# Design review of a minibinder against an Alloalcanivorax Hpt domain protein

An isoleucine beside two acidic residues marked the site on the target, an Hpt domain-containing protein from Alloalcanivorax. All structures and binding effects described here were inferred by computation, not observed in experiments.

Target sequence: MQEPAVLNDGVIAELRDIMGGDFETLVESYRQDGRQRLDALQQAIREGHAEGVRQQAHSFKGSSGNLGAQRVSALCLEMEQLARDDQVDAAGDRLAALEQAFEESCQALGAQPA

Starting binder, 93 residues: SSSSKAQEVLAAIYEKKRKKQLKLVKEFSQEDLEALIDELAKKMPEIPSSVLSEVAAVLEEIGKKVKDKKLKEKFKKLKRIFRKKFIESIFNQ

This is the structural model for those sequences.
């Protein structure tokens, strides 16, 4: 699969407009939730718990897609599919890239102009 | 009727047919927009997280077209409902 841009600029522009002053709250909610999901993914991978990986990746894919964090969403889709096929180690190979994409997404969202 | 036009937009949202959604809304009268605003506010608790980006696009188009002060206040309330729903969706499956 092709590696998409970190953020979908069109989605972000729409959300900034519609969310108004609540956009910062949205970004902080995403930052907190995503950190928790990354920790849960790491734990599920260490335990070889494929269903745990699938569930967390599925949820993180959904929230990231809605927010326009499309690189995170694409990586979550890959991990969800690998976990569905019981390939937990292969899913684990994606975790470092997922964490980096999440951090880049949050930095880009938080660095948006005043 | 304005009610049936609002239902048509809602159906297009569920089907993720963004071009159809926006084309419909572009032709709406202020009366049609009011019906759509009312229907979206009513249905917001039931709208799946997977189509919230479609709702956002429709809301942006509504915002370009509302003229009446009373209708703008209704739209402002709808936006607050949507914002809460969207933030809560971060934590949903």
């Amino acid at each position: 699969m092709q590696e998409p841009a970190v953020l979908n600029d069109g989605v972000i522009a729409e959300l900034r407009d519609i969310m108004g002053g609540d956009f910062e709250t949205l970004v902080e909610s995403y930052r907190q939730d995503g950190r928790q999901r990354l920790d849960a993914l790491q734990q599920a991978i260490r335990e070889g718990h494929a269903e745990g990986v699938r569930q967390q990746a599925h949820s993180f894919k959904g929230s990231s897609g809605n927010l326009g964090a499309q690189r995170v969403s694409a990586l979550c889709l890959e991990m969800e599919q690998l976990a569905r096929d019981d390939q937990v180690d292969a899913a684990g190979d994606r975790l470092a890239a997922l964490e980096q994409a999440f951090e880049e997404s949050c930095q880009a969202l938080g660095a948006q102009p005043a | 009727s304005s009610s049936s036009k609002a239902q048509e937009v809602l159906a297009a949202i569920y089907e993720k047919k963004r071009k159809k959604q926006l084309k419909l809304v572009k032709e709406f009268s202020q009366e049609d927009l009011e019906a759509l605003i009312d229907e979206l506010a009513k249905k917001m608790p039931e709208i799946p997280s997977s189509v919230l980006s479609e709702v956002a696009a429709v809301l942006e188009e509504i915002g370009k077209k509302v003229k009446d002060k009373k209708l703008k206040e209704k739209f402002k309330k709808l936006k607050r409902i949507f914002r809460k729903k969207f933030i809560e969706s971060i934590f949903n499956q």

That isoleucine, target Ile18, lay between the acids Glu14 and Asp17 and a hydrophobic patch of Leu15, Met19 and Leu26. The binder covered the patch with helix 5, while its helices 2 and 4 met the acidic edge. Every replacement was made in the binder, and each variant was compared with the parent sequence, meaning the best design up to that point.

1. Phe82 to Val and Arg83 to Ile, both in helix 5, greatly reduced predicted binding. Phe82 had rested on target Ile18, and Arg83 had hydrogen-bonded to the backbone of target Ile18 and Met19. The variant could not be placed reliably on the target. Its short, branched side chains offered less reach and no hydrogen-bond donor, and either deficit may have mattered.

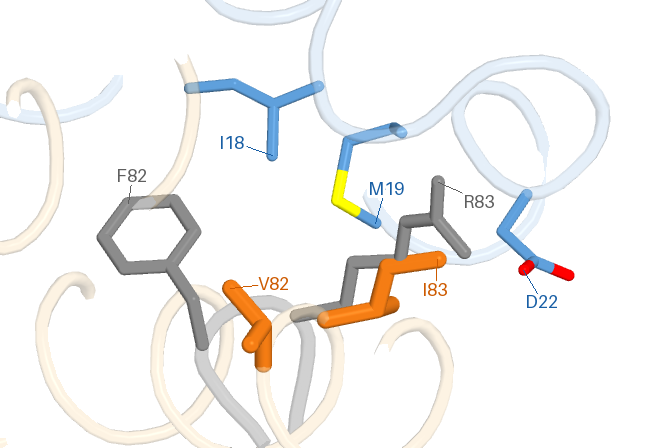
Arg83 to Ile and Phe82 to Val, with old side chains in gray, new ones in orange, and target Ile18, Met19 and Asp22 in blue. The close-ups each come from a single predicted structure, whose polar contacts are dashed; the text goes by what most predictions agree on, which may be fewer bonds.

2. Gln7 to Asn in helix 1 and Gln21 to Ala in helix 2 improved predicted binding, and both entered the parent sequence. Neither position kept a regular contact with the target before or after, so the interface did not explain the gain.

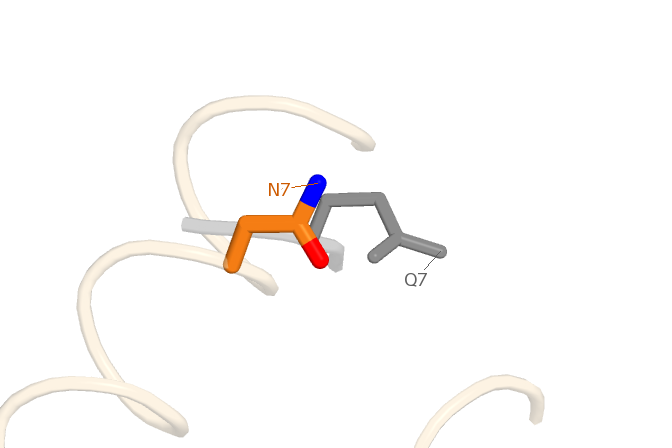
Gln7 to Asn, with no target residue near enough to draw.

3. With Lys79 to Ser and Phe91 to Met in helix 5, computed binding went down sharply. Position 79 lost its slight contact with target Ile18. Phe91 had lain against target Ser29 and Asp33, whereas Met91 met Tyr30 and Asp33. The binder shifted, breaking the salt bridge from its Arg18 to target Glu14 and separating its Leu59 from target Ile18.

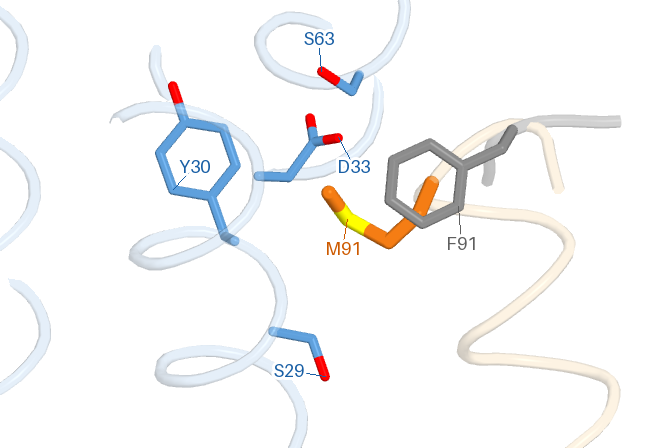
Phe91 to Met near target Ser29, Tyr30 and Asp33, with the old binder overlaid on the new pose.

4. Leu59 to Lys in helix 4 and Phe91 to Tyr made the modelled interaction much weaker, leaving no dependable pose. Putting a charge where Leu59 had covered target Ile18 was a plausible cause, although the added hydroxyl at 91 could not be ruled out.

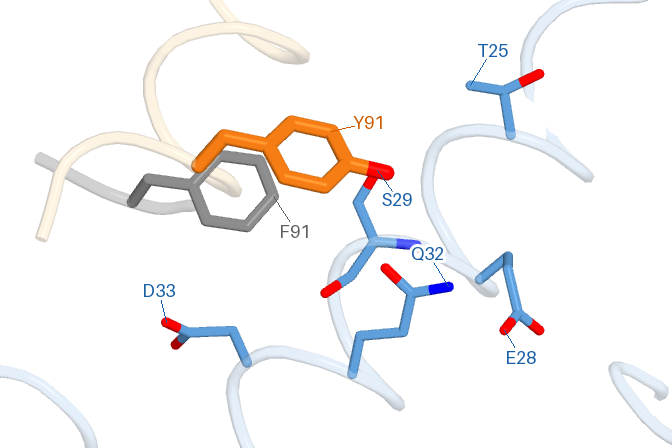
Phe91 to Tyr, overlaid on the earlier pose, near target Ser29, Gln32 and Asp33.

5. Val51 to Tyr, in the loop before helix 4, and Phe86 to Trp in helix 5 came out behind in the prediction. Position 51 stayed off the interface. Phe86 had sat among target Leu15, Leu26, Asn66 and Leu67, but the indole lay toward Glu14, Leu15 and Ile18. It gained a hydrogen bond to the target Asn66 backbone, yet may have been too bulky for the original space.

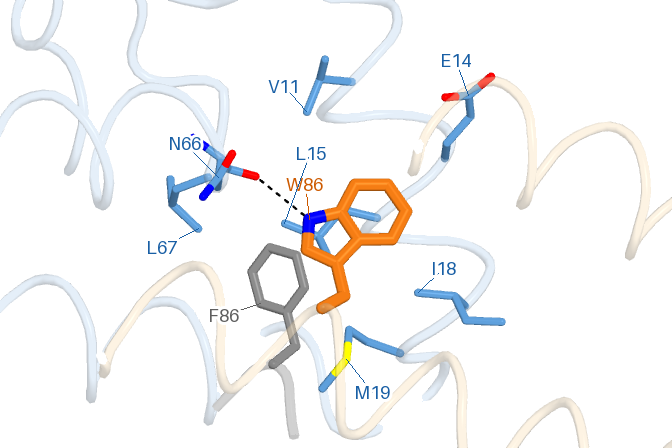
Phe86 to Trp among target Glu14, Leu15, Ile18, Asn66 and Leu67.

6. Ser50 to Ala, in the same loop, and Phe82 to Leu were predicted to be strongly deleterious. Position 50 only grazed target Asn66 in either form. Leu82 scarcely reached target Ile18, and binder Leu59, Ile87 and Phe91 each lost packing, suggesting that the ring at 82 had helped seat the wider interface.

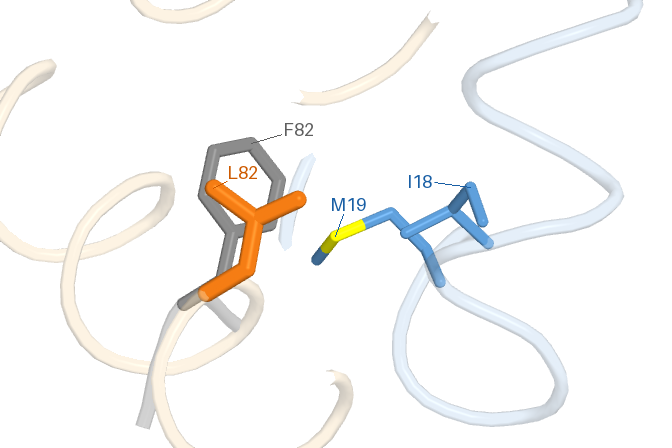
Phe82 to Leu beside target Ile18 and Met19.

7. Predicted binding was reduced by Phe86 to Leu and Ile87 to Tyr, neighbours in helix 5. Leu86 kept target Leu26 but gave up Leu15, Asn66 and Leu67, probably for lack of reach. Tyr87 preserved the contacts with target Met19, Thr25 and Leu26 and added a hydrogen bond to the Asp22 backbone, which apparently did not compensate.

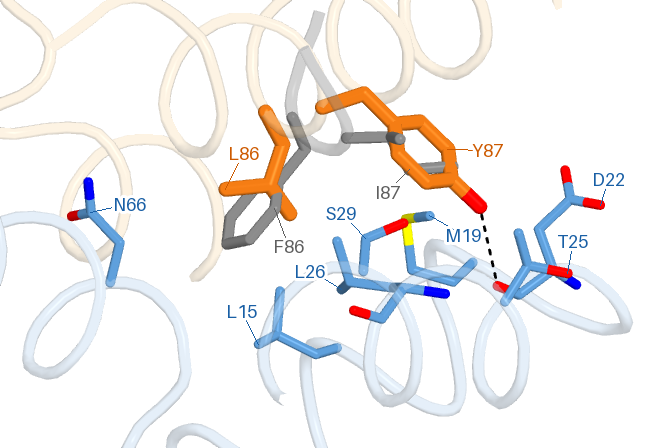
Ile87 to Tyr and Phe86 to Leu, with target Leu15, Met19, Asp22, Thr25 and Leu26.

8. Ala57 to Arg in helix 4, paired with Phe86 to Trp, sent computed binding far down. Arg57 formed a salt bridge with target Glu14, but binder Arg18 lost its own, so one ion pair merely replaced another there. Trp86 again left target Leu26 and Leu67, consistent with a poor fit for the larger ring.

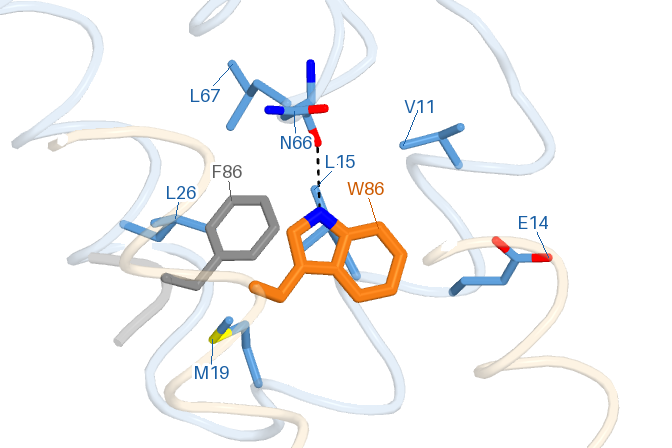
Phe86 to Trp with target Glu14, Leu15, Leu26, Asn66 and Leu67.

9. Ala57 to Tyr and Gln93 to Trp, at the C terminus, came out far behind in the prediction. Gln93 had fitted against target Ser59, Gly62 and Ser63, with a backbone hydrogen bond to Ser59. Trp93 left this patch of small residues and only brushed target Ser29 and Asp33. Tyr57 found no lasting partner, and the binder moved on the site.

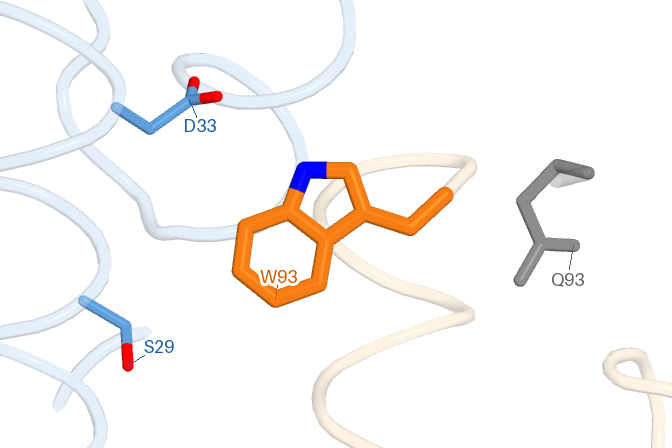
Gln93 to Trp near target Ser29 and Asp33, with the old binder overlaid on the new pose.

10. With Ser49 to Tyr, in the loop before helix 4, and Phe86 to Met, the modelled interaction got stronger, and both were carried forward. Position 49 kept its backbone hydrogen bond to target Asn66. Met86 held target Leu15, Leu26 and Asn66 and added Met19, which binder Phe82 now also reached. A flexible, unbranched chain may have followed this surface better than a ring, though its effect was not separated from that of Tyr49.

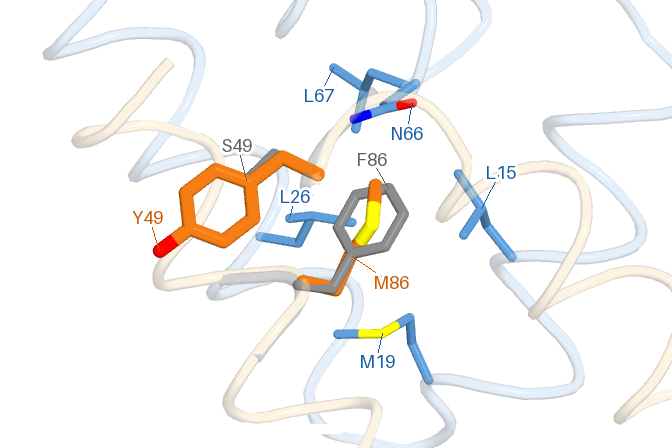
Phe86 to Met and Ser49 to Tyr, with target Leu15, Met19, Leu26, Asn66 and Leu67.

11. Tyr49 to Asp and Leu59 to Trp greatly reduced predicted binding. No trustworthy pose remained from which to read new contacts. Tryptophan may have crowded target Ile18 where leucine had fitted, or the new charge may have disturbed the loop beside target Asn66.

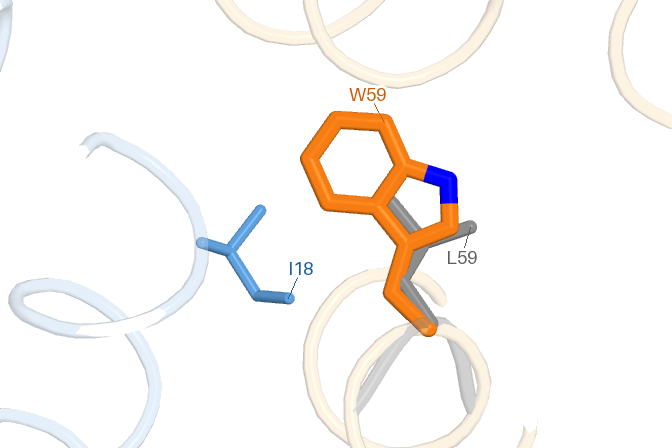
Leu59 to Trp, overlaid on the earlier pose, beside target Ile18.

12. Arg83 to Tyr and Ile90 to Asn, both in helix 5, were predicted to be highly deleterious. Tyr83 abandoned the backbone of target Ile18 and Met19 for that of Asn66 as the binder changed position. The polar Asn90 lost the packing that isoleucine had made on target Leu26, Ser29, Tyr30 and Asp33. New salt bridges to the target's acidic edge did not rescue the design.

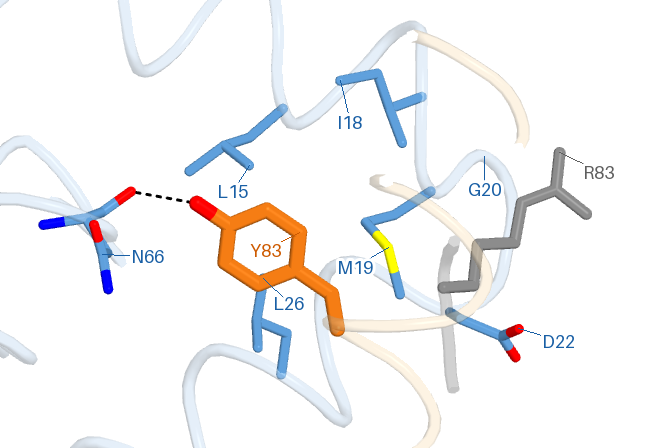
Arg83 to Tyr with target Leu15, Ile18, Met19, Leu26 and Asn66.

13. After Glu60 to Tyr in helix 4 and Phe75 to Met in helix 5, computed binding went up, and both joined the parent sequence. Glu60 had held a negative charge close to target Glu14 and Asp17, whereas the neutral Tyr60 lay against both acids and Ile18. Relief of repulsion was the likeliest explanation, although Met75, which made no regular target contact, may have contributed indirectly.

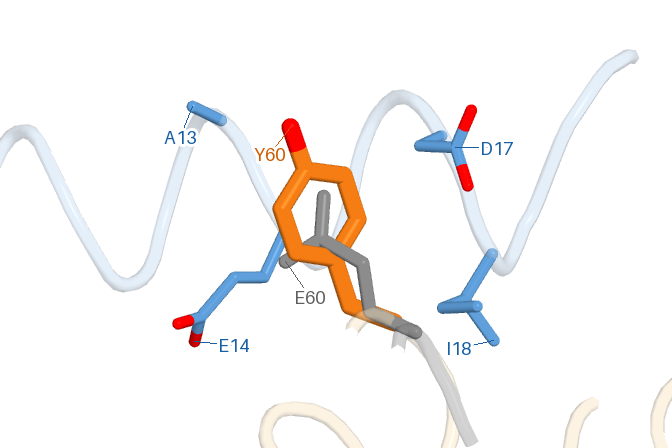
Glu60 to Tyr beside target Glu14, Asp17 and Ile18.

14. Arg18 to Lys in helix 2 and Lys79 to His made the modelled interaction much weaker. His79 still rested on target Ile18, but binder Lys18 lost the salt bridge to target Glu14. Positive charge alone seemed insufficient, perhaps because the bridge needed arginine's longer reach and forked head.

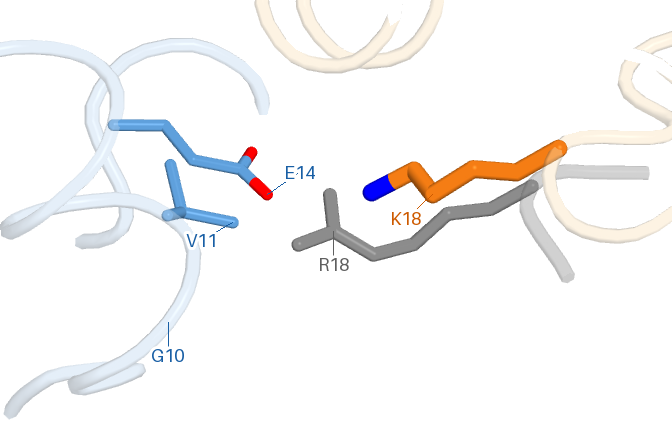
Binder Arg18 to Lys near target Gly10, Val11 and Glu14.

15. Leu52 to Val in helix 4 and Lys79 to Arg left predicted binding essentially unchanged and were not kept. Val52 settled more closely on target Asn66, while Arg79 only skimmed target Ile18, on which lysine had rested. The small gain and loss may have cancelled.

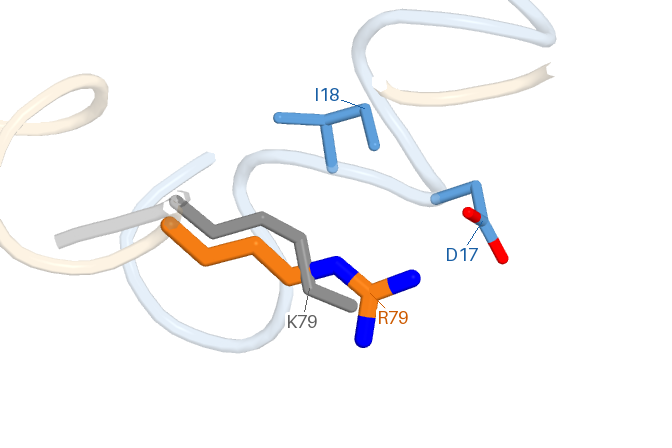
Lys79 to Arg beside target Asp17 and Ile18.

16. With Leu52 to Phe and Ile90 to Glu, computed binding went down steeply. Position 52 remained at the margin of target Asn66. Glu90 kept target Leu26 but lost Ser29 and Tyr30, and it brought a carboxylate close to target Asp33. Lost packing and charge repulsion probably acted together.

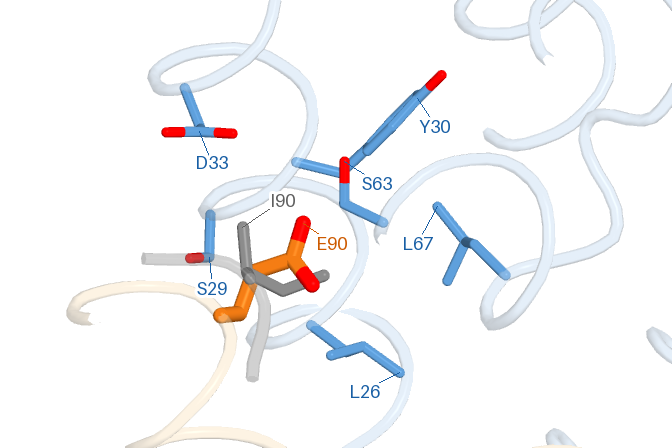
Ile90 to Glu among target Leu26, Ser29, Tyr30 and Asp33.

17. Ala57 to Asn and Ile90 to Thr came out behind in the prediction. Asn57 gained a hydrogen bond to target Glu14, but Thr90 withdrew from target Leu26, Ser29, Tyr30 and Asp33 and merely grazed Ser63. This suggested that losing hydrophobic bulk at 90 was costly even without an added charge.

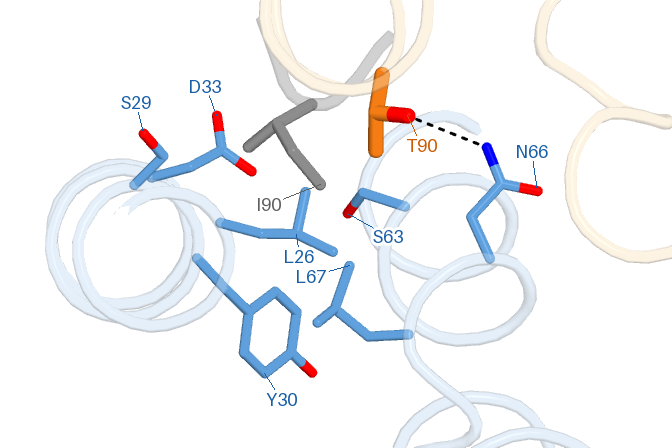
Ile90 to Thr with target Leu26, Ser29, Tyr30, Asp33 and Ser63.

18. The pair Ala57 to Gly and Arg83 to Gln was predicted to be neutral, and the parent sequence stood. Position 57 stayed only lightly in contact with target Glu14. Gln83 lost target Asp22 but preserved the hydrogen bonds to the Ile18 and Met19 backbone. Set beside the isoleucine and tyrosine variants, this implied that those bonds mattered more than the charge.

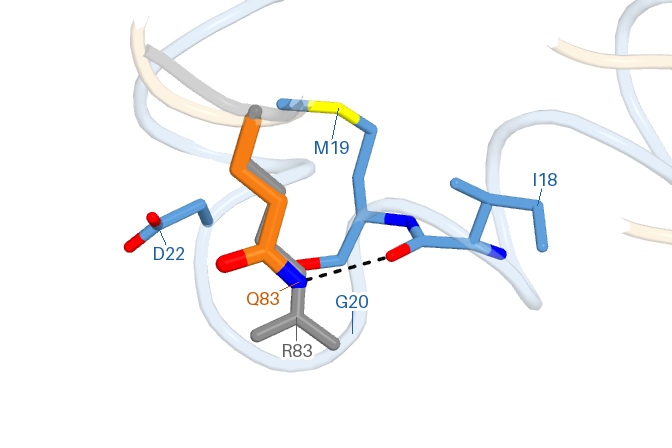
Arg83 to Gln beside target Ile18, Met19, Gly20 and Asp22.

19. Phe82 to Leu and Phe91 to Ile reduced predicted binding. Leu82 kept target Ile18 but lost Met19, and binder Leu59 also came away from target Ile18. Ile91 made only glancing contact with target Asp33 and Arg37, where the ring had covered Ser29 and Asp33. Both smaller side chains appeared to span less of the surface.

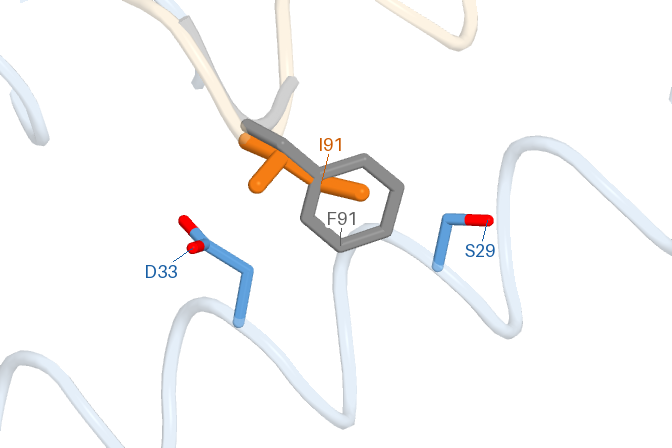
Phe91 to Ile near target Ser29 and Asp33.

The best design overall was variant 13, whose predicted binding was greatly improved over the start and whose interface was modelled with confidence. It carried Gln7 to Asn, Gln21 to Ala, Ser49 to Tyr, Glu60 to Tyr, Phe75 to Met and Phe86 to Met.

Final sequence: SSSSKANEVLAAIYEKKRKKALKLVKEFSQEDLEALIDELAKKMPEIPYSVLSEVAAVLYEIGKKVKDKKLKEKMKKLKRIFRKKMIESIFNQ

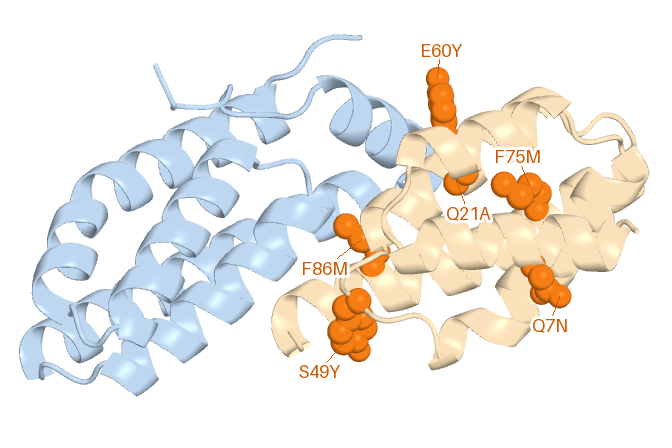
The final complex, with the target in pale blue, the binder in pale orange, and side chains that differ from the start as orange spheres.

Because replacements came in pairs, the preferences at single positions remained inferences. The predictions favored a hydrophobic face on binder helix 5: Phe82 over target Ile18 and Met19, a flexible Met86 among target Leu15, Met19 and Leu26, Ile87 and Ile90 around target Leu26, and Phe91 across target Ser29 and Asp33. Binder Leu59 completed the cover of target Ile18.

Around that core, they favored binder Arg18 paired with target Glu14, a neutral residue such as Tyr60 against the target's acids, and a flexible donor at 83, Arg or Gln, for the backbone of target Ile18 and Met19. The leading designs also kept a backbone hydrogen bond from binder position 49 to target Asn66, and Gln93 near target Ser59 and Gly62. The predictions argued against acids at binder positions 60 and 90, polar residues at 90, smaller side chains at 82, Trp or Leu at 86, charge or added bulk at 59, and giving up Phe91. An extra hydrogen bond or salt bridge generally did not make up for lost packing in the core.